# Redesigning an antibody Fv against a fungal CHY-type domain

The target was a fungal CHY-type domain-containing protein. The site comprised a helical stretch including Arg99, Glu100, Val102 and Asn103, an acidic loop following it, and a neighboring surface bearing Lys79, Trp82, Trp129 and Phe133 to Gly137.

Target sequence: MASQSRSISSPPSPKAQTQSSDPQPTIHGISLTPLTQCAHWHSPLDIIAVKHACCRKFYACISCHNALETDHKPRVWEKKNWEEKAVFCGKCKRIWSVREYVNGENEEDGTPRCGDCGAGWNPGCKKHWGLYFDLEGGL

Starting Fv: VH: EVQLVQSGAEVKKPGESLKISCKGSGYTFRFTWTGWVRQMPGKGLEWMGIIDNLDSETRYSPSFQGQVTISADKSISTAYLQWSSLKASDTAMYYCARLRITSGQYFVLIWGQGTMVTVSS VL: DIQMTQSPSTLSASVGDRVTITCRASQSISDSLAWYQQRPGKAPKLLIYKASTLKSGVPSRFSGSGSGTEFTLTISSLQPDDFATYYCQHFDSETKQATFGQGTKVEIK

The predicted pose of the binder on its target:
């Protein structure tokens, strides 16, 4: 697969009759699939993109952000800003707040899932949440 | 299996202290809020307050502010409800609750089994 | 402060009946309403959130509707396990305060 820097504009969700009509952000990353999986993905469930606190742009992963953004340091979302709509579901295109994402484990199987379309998200991403979100509560 | 397991029933006298516990398992405790609900015998459900298990940010119902202490220890996935001086009117069932947050809304996703507290002379 | 009022307080019904329980908010809460079931001697459990969304694993005979100030919980064909007390709840995400309705007890006729 050829590695290319490009942006993908997300189309409106095909199931919009049950969802709010969120403005569709531009998703940045390297070699993106339609599900926002990038060249760095480790699982078919790597289908979310995160708006970064430092630049307010959506990237498929932290490695894509750091490769494409050379003029600033990454910053994490402080807890006071966790109401920001910053987590994009690659399946249904709905955007969730940081707070909703970190609270979102499915009670039946423990898998993080989109609250609207039910798509599974990679549970292993929790190991890297500290690269995006302030996990220590006012560090 | 997602569960909240509460400490066992308590029989106490007025003026005694008490700390009851709620241990969460099968989910990532520190990323959730824990709530507490009182149910007096034969009565409905009363909201007591909540704690963000991540940083211990706590919000009490006005009726319970200053009457109880809600706390959490995220290292052992456990929330607590504590009285410094019990009253007979504290006799009730106490439930802990794992909150879910979605679409900007909070609701109780999973309830603990309850801890009966009886306070009598 | 938002108050939640349920009606009726008690309802007698037979297996197979359609049962409707009403919850009224003192001011508009959009669709920010949950329903819980509490069987005698048991902890409550979630049935419905966001006014009409059925929790996974809850039987399809349960449904919720409403928005703003008026909400209903409907059991389309009452089953033996449905004799319980039902509570509505609103949670105010800004103040982090919750209010339960006073409950509706569904008893066997």
């Amino acid at each position: 697969m050829a590695s290319q820097s490009r942006s993908i504009s997300s189309p409106p969700s095909p199931k919009a009759q049950t969802q709010s009509s969120d403005p569709q952000p531009t998703i940045h990353g390297i070699s993106l699939t339609p599900l926002t999986q990038c060249a760095h993905w480790h699982s078919p469930l790597d289908i979310i993109a995160v708006k970064h606190a430092c630049c307010r742009k959506f990237y498929a992963c932290i490695s894509c952000h750091n490769a494409l953004e050379t003029d600033h340091k990454p910053r994490v979302w402080e807890k006071k800003n966790w109401e920001e709509k910053a987590v994009f579901c690659g399946k249904c295109k709905r955007i969730w707040s940081v707070r909703e994402y970190v609270n979102g484990e499915n009670e039946e199987d423990g898998t993080p899932r989109c609250g609207d379309c039910g798509a599974g998200w990679n549970p292993g991403c929790k190991k890297h949440w500290g690269l995006y979100f302030d996990l220590e509560g006012g560090l | 299996e997602v569960q909240l397991v509460q400490s066992g029933a308590e029989v106490k006298k007025p003026g005694e202290s008490l700390k009851i516990s709620c241990k969460g398992s099968g989910y990532t405790f520190r990323f959730t809020w824990t709530g507490w609900v009182r149910q007096m015998p034969g009565k409905g459900l009363e909201w007591m307050g909540i704690i963000d298990n991540l940083d211990s940010e706590t919000r009490y119902s006005p009726s319970f502010q200053g009457q109880v202490t809600i706390s959490a220890d995220k290292s052992i996935s456990t929330a607590y409800l504590q009285w410094s001086s019990l009253k007979a009117s504290d006799t009730a069932m106490y439930y802990c609750a794992r909150l879910r947050i979605t679409s900007g809304q909070y609701f109780v996703l999973i309830w603990g089994q309850g801890t009966m507290v009886t306070v009598s002379s | 402060d938002i108050q939640m009022t349920q009606s009726p307080s008690t309802l007698s019904a037979s297996v197979g009946d359609r049962v409707t329980i009403t919850c009224r908010a003192s001011q508009s809460i959009s669709d920010s309403l949950a329903w819980y079931q509490q069987r005698p001697g048991k902890a409550p459990k979630l049935l419905i959130y966001k006014a009409s969304t059925l929790k996974s694993g809850v039987p399809s005979r349960f449904s919720g509707s409403g928005s703003g100030t008026e909400f209903t919980l409907t059991i389309s064909s009452l089953q033996p396990d449905d004799f319980a007390t039902y509570y509505c709840q609103h949670f105010d995400s800004e103040t982090k305060q919750a209010t339960f309705g006073q409950g509706t007890k569904v008893e066997i006729k």

All structures and binding outcomes here were predicted by computation, and none was measured in an assay. Binder residues are marked HC (heavy chain) or LC (light chain) and numbered sequentially along each chain; unmarked residues are the target's. Each candidate was made from, and compared with, the best design so far, called the incumbent.

## HC Leu54Arg + HC Ser103Tyr

This pair was predicted to impair binding severely. In the starting design, HC Leu54 in CDR-H2 lay against Trp82, and the backbone of HC Ser103 in CDR-H3 hydrogen-bonded to Glu100. The candidate could not be placed reliably, so charge near Lys79 and crowding near Glu100 were only possible causes.

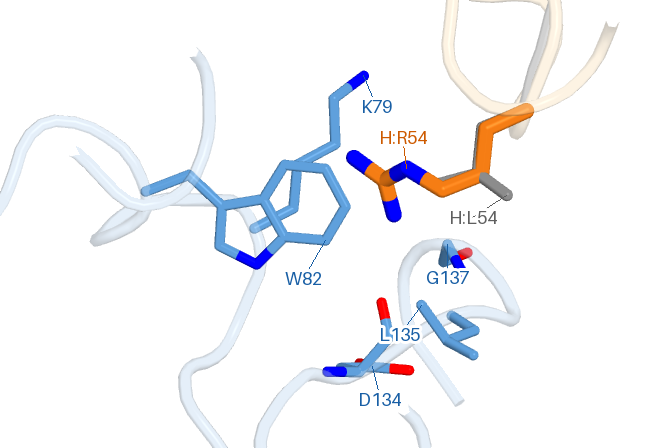
HC Leu54Arg overlaid on the earlier pose near Lys79, Trp82 and Leu135, with the old side chain gray, the new one orange and target residues blue. In every panel, a dashed line is a polar contact in that particular model; a bond that most other predictions lack is treated as absent in the text.

## HC Asn53Pro + HC Ile101Val

Predicted affinity was higher, and this candidate became the incumbent. HC Val101 in CDR-H3 still packed against Arg99 but exchanged its Asn103 contacts for packing with Glu100. HC position 53 had no steady contact before or after, though proline may have stiffened CDR-H2. In CDR-H1, HC Arg30 gained bonds to Glu136 and the Leu135 backbone, while HC Thr28 lost its hydrogen bonds to Glu105.

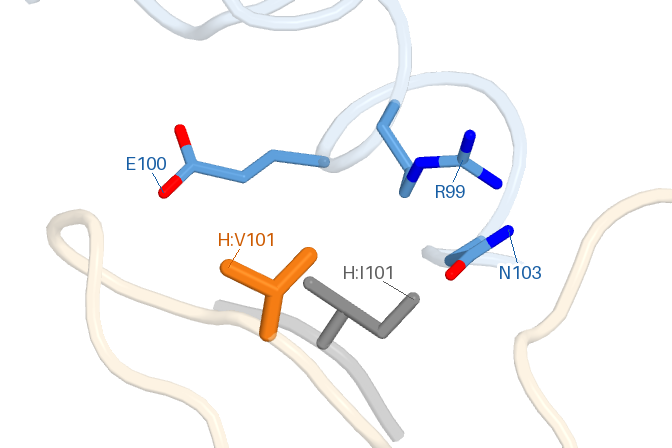
HC Ile101Val beside Arg99, Glu100 and Asn103.

## HC Leu54Phe + HC Ser103Gly

These replacements lowered predicted affinity. HC Phe54 kept leucine's contacts with Lys79, Trp82, Glu136 and Gly137 and added Leu135. HC Gly103 preserved the backbone bond to Glu100 but lacked the hydroxyl that had bonded to Arg94. That loss, or greater loop flexibility, may have outweighed the extra packing.

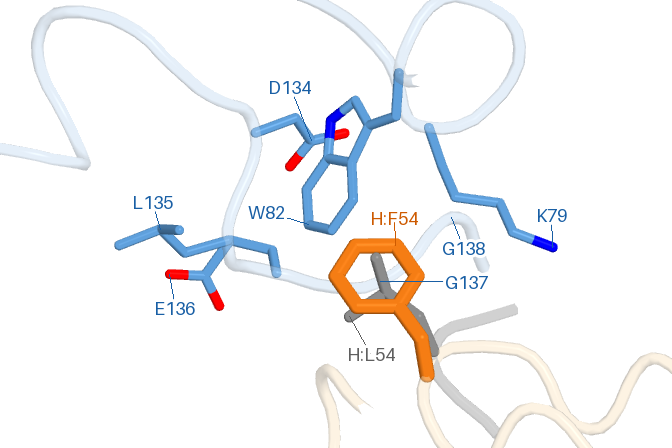
HC Leu54Phe among Lys79, Trp82 and Asp134 to Gly138.

## HC Asp52Met + HC Ser103Arg

Predicted affinity fell sharply, and no dependable complex emerged. HC Asp52 in CDR-H2 had formed salt bridges with Lys79 and Arg99, which neutral methionine could not replace. HC Arg103 would also have brought positive charge close to Arg94.

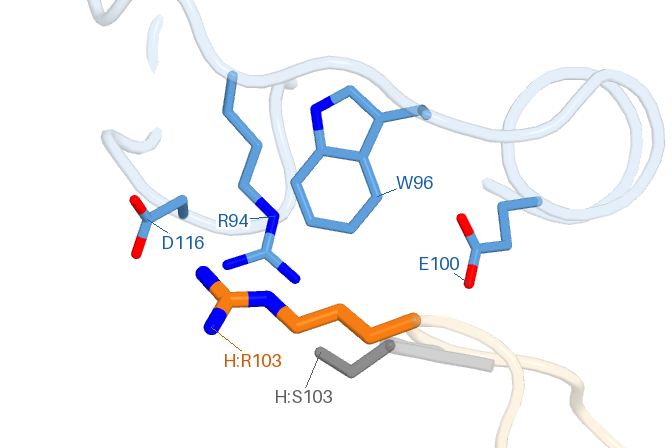
HC Ser103Arg overlaid on the earlier pose near Arg94, Trp96 and Glu100.

## HC Arg100Leu + HC Leu109Ala

Predicted affinity was essentially unchanged, and the incumbent stayed. In CDR-H3, HC Leu100 packed against Asn103, giving up arginine's hydrogen bond to that residue's backbone and its salt bridge with Glu107. HC Ala109 lost a marginal contact with Glu107. The salt bridge thus appeared dispensable, perhaps because water competes well for exposed charges.

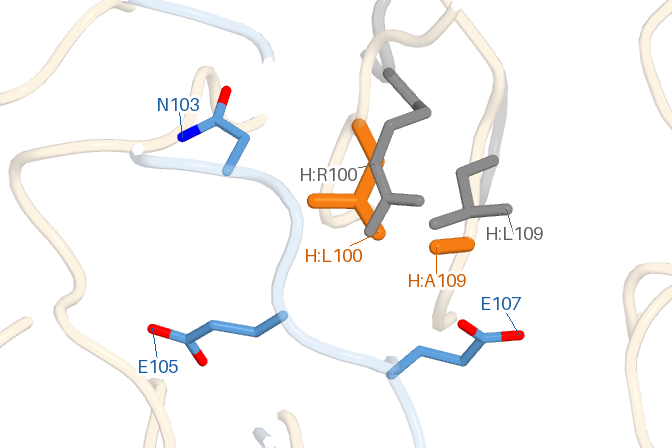
HC Arg100Leu and HC Leu109Ala near Asn103, Glu105 and Glu107.

## HC Glu57Asp + HC Gly104Leu

The candidate had much lower predicted affinity and an uncertain pose. HC Glu57 in CDR-H2 had paired with Lys79, and aspartate conserved its charge. The more drastic change was at HC Gly104 in CDR-H3, whose backbone had bonded to Glu100; leucine may have hindered that close approach.

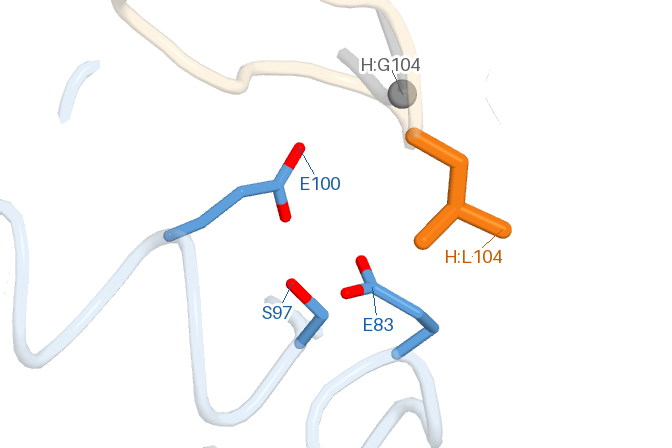
HC Gly104Leu near Glu83, Ser97 and Glu100.

## HC Phe31Tyr + HC Gly104Asn

Together these were predicted to impair binding greatly. The contacts did not explain why. HC Tyr31 in CDR-H1 kept phenylalanine's packing with Trp82, Val102, Trp129 and Leu135, and HC Asn104 still bonded to Glu100 through its backbone. A hydroxyl in nonpolar surroundings, or strain from replacing glycine, could have been responsible.

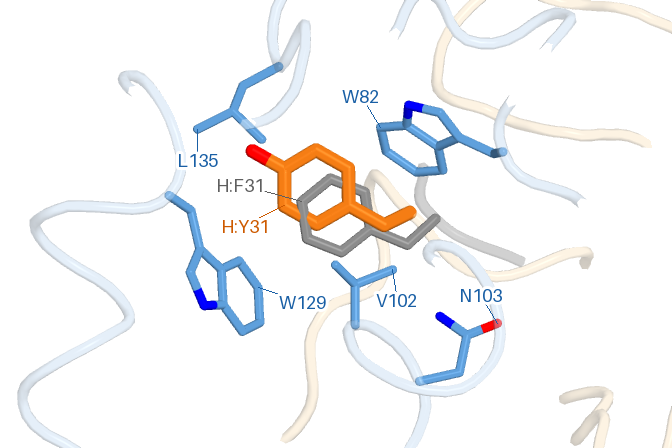
HC Phe31Tyr among Trp82, Val102, Trp129 and Leu135.

## HC Phe31Met + HC Glu57Asp

This combination was predicted to improve binding and became the incumbent. HC Met31 retained phenylalanine's contacts and also reached Phe133, perhaps because a flexible side chain suited the hydrophobic pocket. HC Asp57 kept the Lys79 salt bridge, while HC Thr28 recovered its bonds to Glu105 and packed against Val102. Since HC Asp57 was tolerated here, HC Leu104 was the likelier cause of their earlier joint decline.

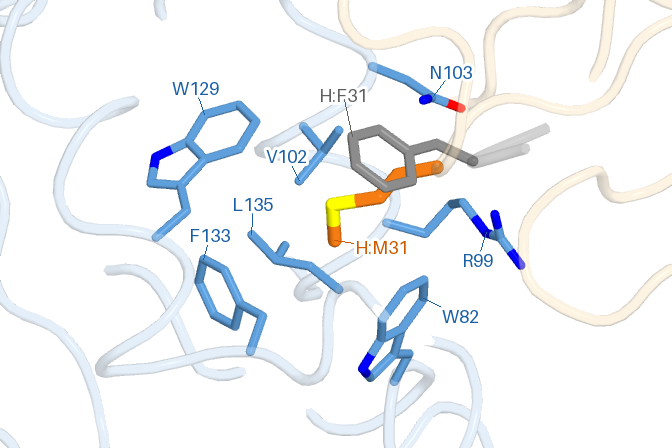
HC Phe31Met among Trp82, Val102, Trp129, Phe133 and Leu135.

## HC Thr32Ser + LC Lys55Arg

Lower affinity was predicted for this pair. HC Ser32 kept threonine's hydrogen bond to Asn103, and LC Arg55 in CDR-L2 kept lysine's salt bridge with Glu107, though not its packing. HC Thr28 lost contact with Val102, and HC Met31 with Phe133, so removing the threonine methyl may have loosened CDR-H1.

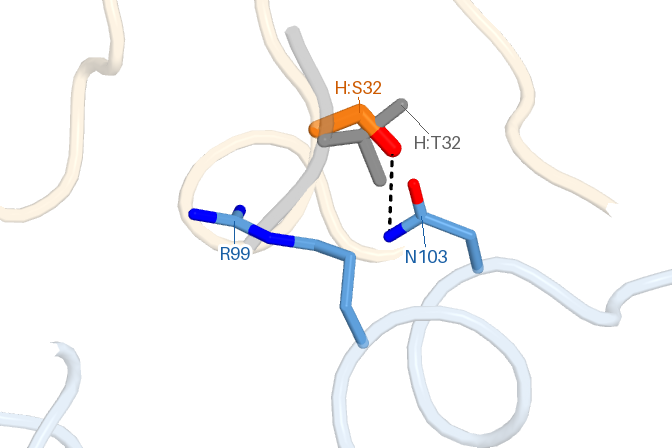
HC Thr32Ser beside Arg99 and Asn103.

## HC Tyr27Phe + HC Asp55Ser

Predicted affinity dropped steeply, leaving no trustworthy pose. HC Tyr27 in CDR-H1 had only grazed Glu105, whereas HC Asp55 in CDR-H2 had packed against Lys79 and formed a salt bridge with it. Losing that charge was the more obvious explanation, although an effect on CDR-H1 could not be excluded.

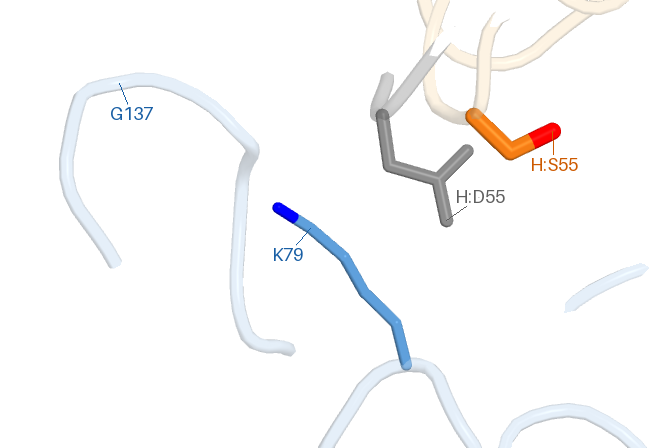
HC Asp55Ser near Lys79 and Gly137.

## HC Arg30Gln + HC Asp57Leu

Binding was predicted to be greatly impaired. HC Gln30 lost arginine's bonds to Glu136 and the Leu135 backbone, and HC Leu57 only brushed Lys79, with which aspartate had paired. HC Met31 also lost contacts with Arg99 and Phe133. Both replacements removed a complementary charge, and either could have dominated.

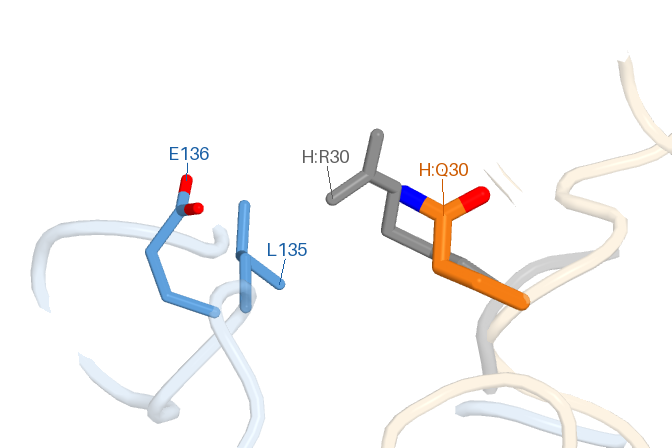
HC Arg30Gln near Leu135 and Glu136.

## HC Arg30Ile + HC Asp52Glu

Here predicted affinity was far lower. HC Ile30 made no lasting contact, whereas HC Glu52 preserved the salt bridges with Lys79 and Arg99. HC Met31 again lost contacts with Arg99 and Phe133. The repeated pattern suggested that HC Arg30 helped to seat CDR-H1, though the longer acid may also have fitted poorly.

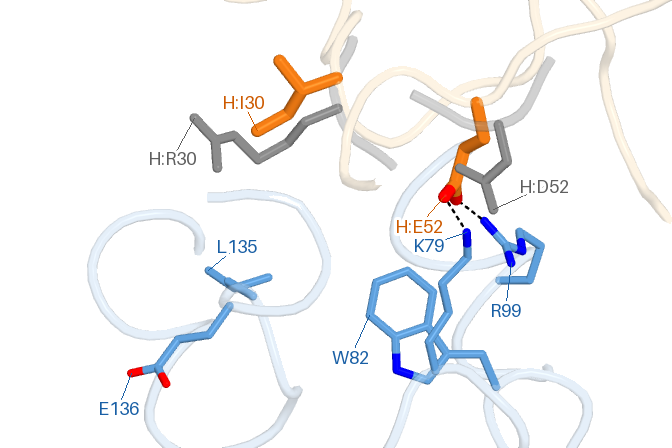
HC Arg30Ile and HC Asp52Glu near Lys79, Trp82, Arg99, Leu135 and Glu136.

## HC Gly26His + HC Ile110Lys

These replacements left predicted affinity about level, and the incumbent remained. HC His26 in CDR-H1, like glycine, scarcely met Gly110. HC Lys110 in CDR-H3 rested against Glu107 as isoleucine had, without forming a salt bridge. Placing a positive charge by the acidic loop did not guarantee an ion pair.

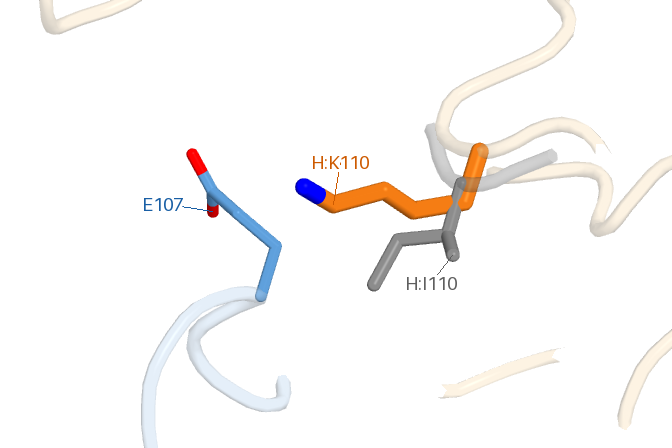
HC Ile110Lys beside Glu107.

## HC Leu54Ile + LC Lys55Arg

With higher predicted affinity, this candidate took over as the incumbent. HC Ile54 touched the same residues as leucine, and LC Arg55 kept the Glu107 salt bridge. HC Val101 gained a backbone bond to Asn103, but HC Met31 lost packing with Trp129 and Leu135, so the contacts gave no clear explanation. LC Arg55 had earlier accompanied a decline, which hinted, without proof, that isoleucine's shape helped.

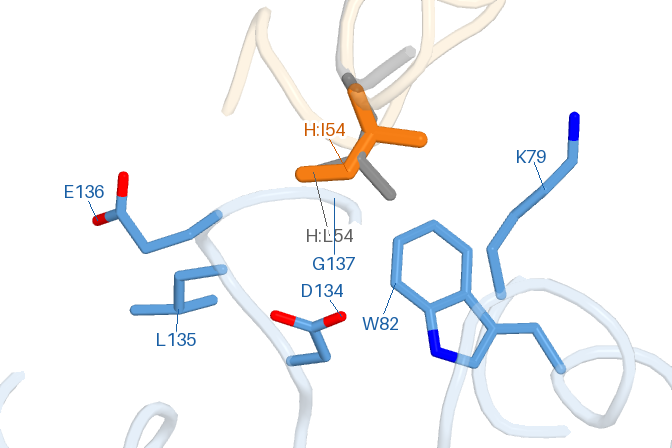
HC Leu54Ile among Lys79, Trp82 and Asp134 to Gly137.

## HC Thr28Asn + LC Arg55Leu

The pair was predicted to impair binding severely, and its pose was unresolved. HC Thr28 had combined packing against Val102 and Trp129 with hydrogen bonds to Glu105, a dual role for which asparagine, lacking a methyl group, seemed less suited. LC Leu55 removed the charge that had paired with Glu107.

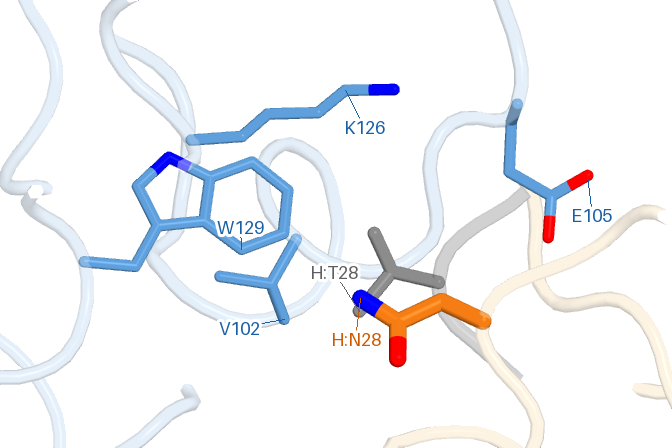
HC Thr28Asn near Val102, Glu105, Lys126 and Trp129.

## HC Asp52Leu + HC Gly104Gln

Much lower affinity was predicted, with no reliable placement. Leucine removed the acid between Lys79 and Arg99, and glutamine added bulk where the HC Gly104 backbone had met Glu100. Every candidate that altered either position had fared far worse, though always with a second replacement present.

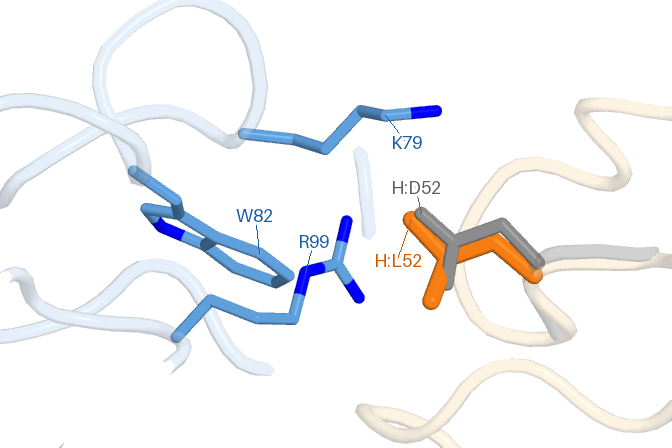
HC Asp52Leu overlaid on the earlier pose near Lys79, Trp82 and Arg99.

## The final design and the target's preferences

The best design carried HC Phe31Met + HC Asn53Pro + HC Leu54Ile + HC Glu57Asp + HC Ile101Val + LC Lys55Arg. Its predicted affinity was far higher than the starting design's, and its interface was modelled with confidence.

Final Fv: VH: EVQLVQSGAEVKKPGESLKISCKGSGYTFRMTWTGWVRQMPGKGLEWMGIIDPIDSDTRYSPSFQGQVTISADKSISTAYLQWSSLKASDTAMYYCARLRVTSGQYFVLIWGQGTMVTVSS VL: DIQMTQSPSTLSASVGDRVTITCRASQSISDSLAWYQQRPGKAPKLLIYKASTLRSGVPSRFSGSGSGTEFTLTISSLQPDDFATYYCQHFDSETKQATFGQGTKVEIK

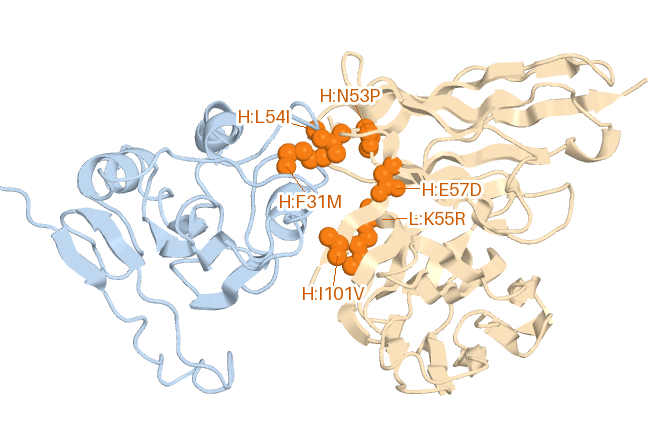
The final complex, with the target pale blue, the binder pale orange and side chains that differ from the start as orange spheres.

Because replacements came in pairs, individual preferences remained inferences. The predictions favored acidic side chains at HC Asp52, HC Asp55 and HC Asp57 facing Lys79, with HC Asp52 also reaching Arg99. They favored positive charge at HC Arg30 for Glu136 and at LC Arg55 for Glu107. Nonpolar contact was best supplied by flexible HC Met31 against Trp82, Val102 and Phe133, and by branched HC Ile54 against Trp82 and Leu135, with HC Thr28 and HC Thr32 bonding to Glu105 and Asn103.

Along the helix, the predictions favored compact residues: HC Val101, HC Ser103 with its hydroxyl toward Arg94, and HC Gly104 close to Glu100. HC positions 26, 100, 109 and 110 appeared more tolerant. The changes to avoid were neutralizing the charges facing Lys79, Arg99 and Glu136, and adding bulk at HC positions 103 and 104.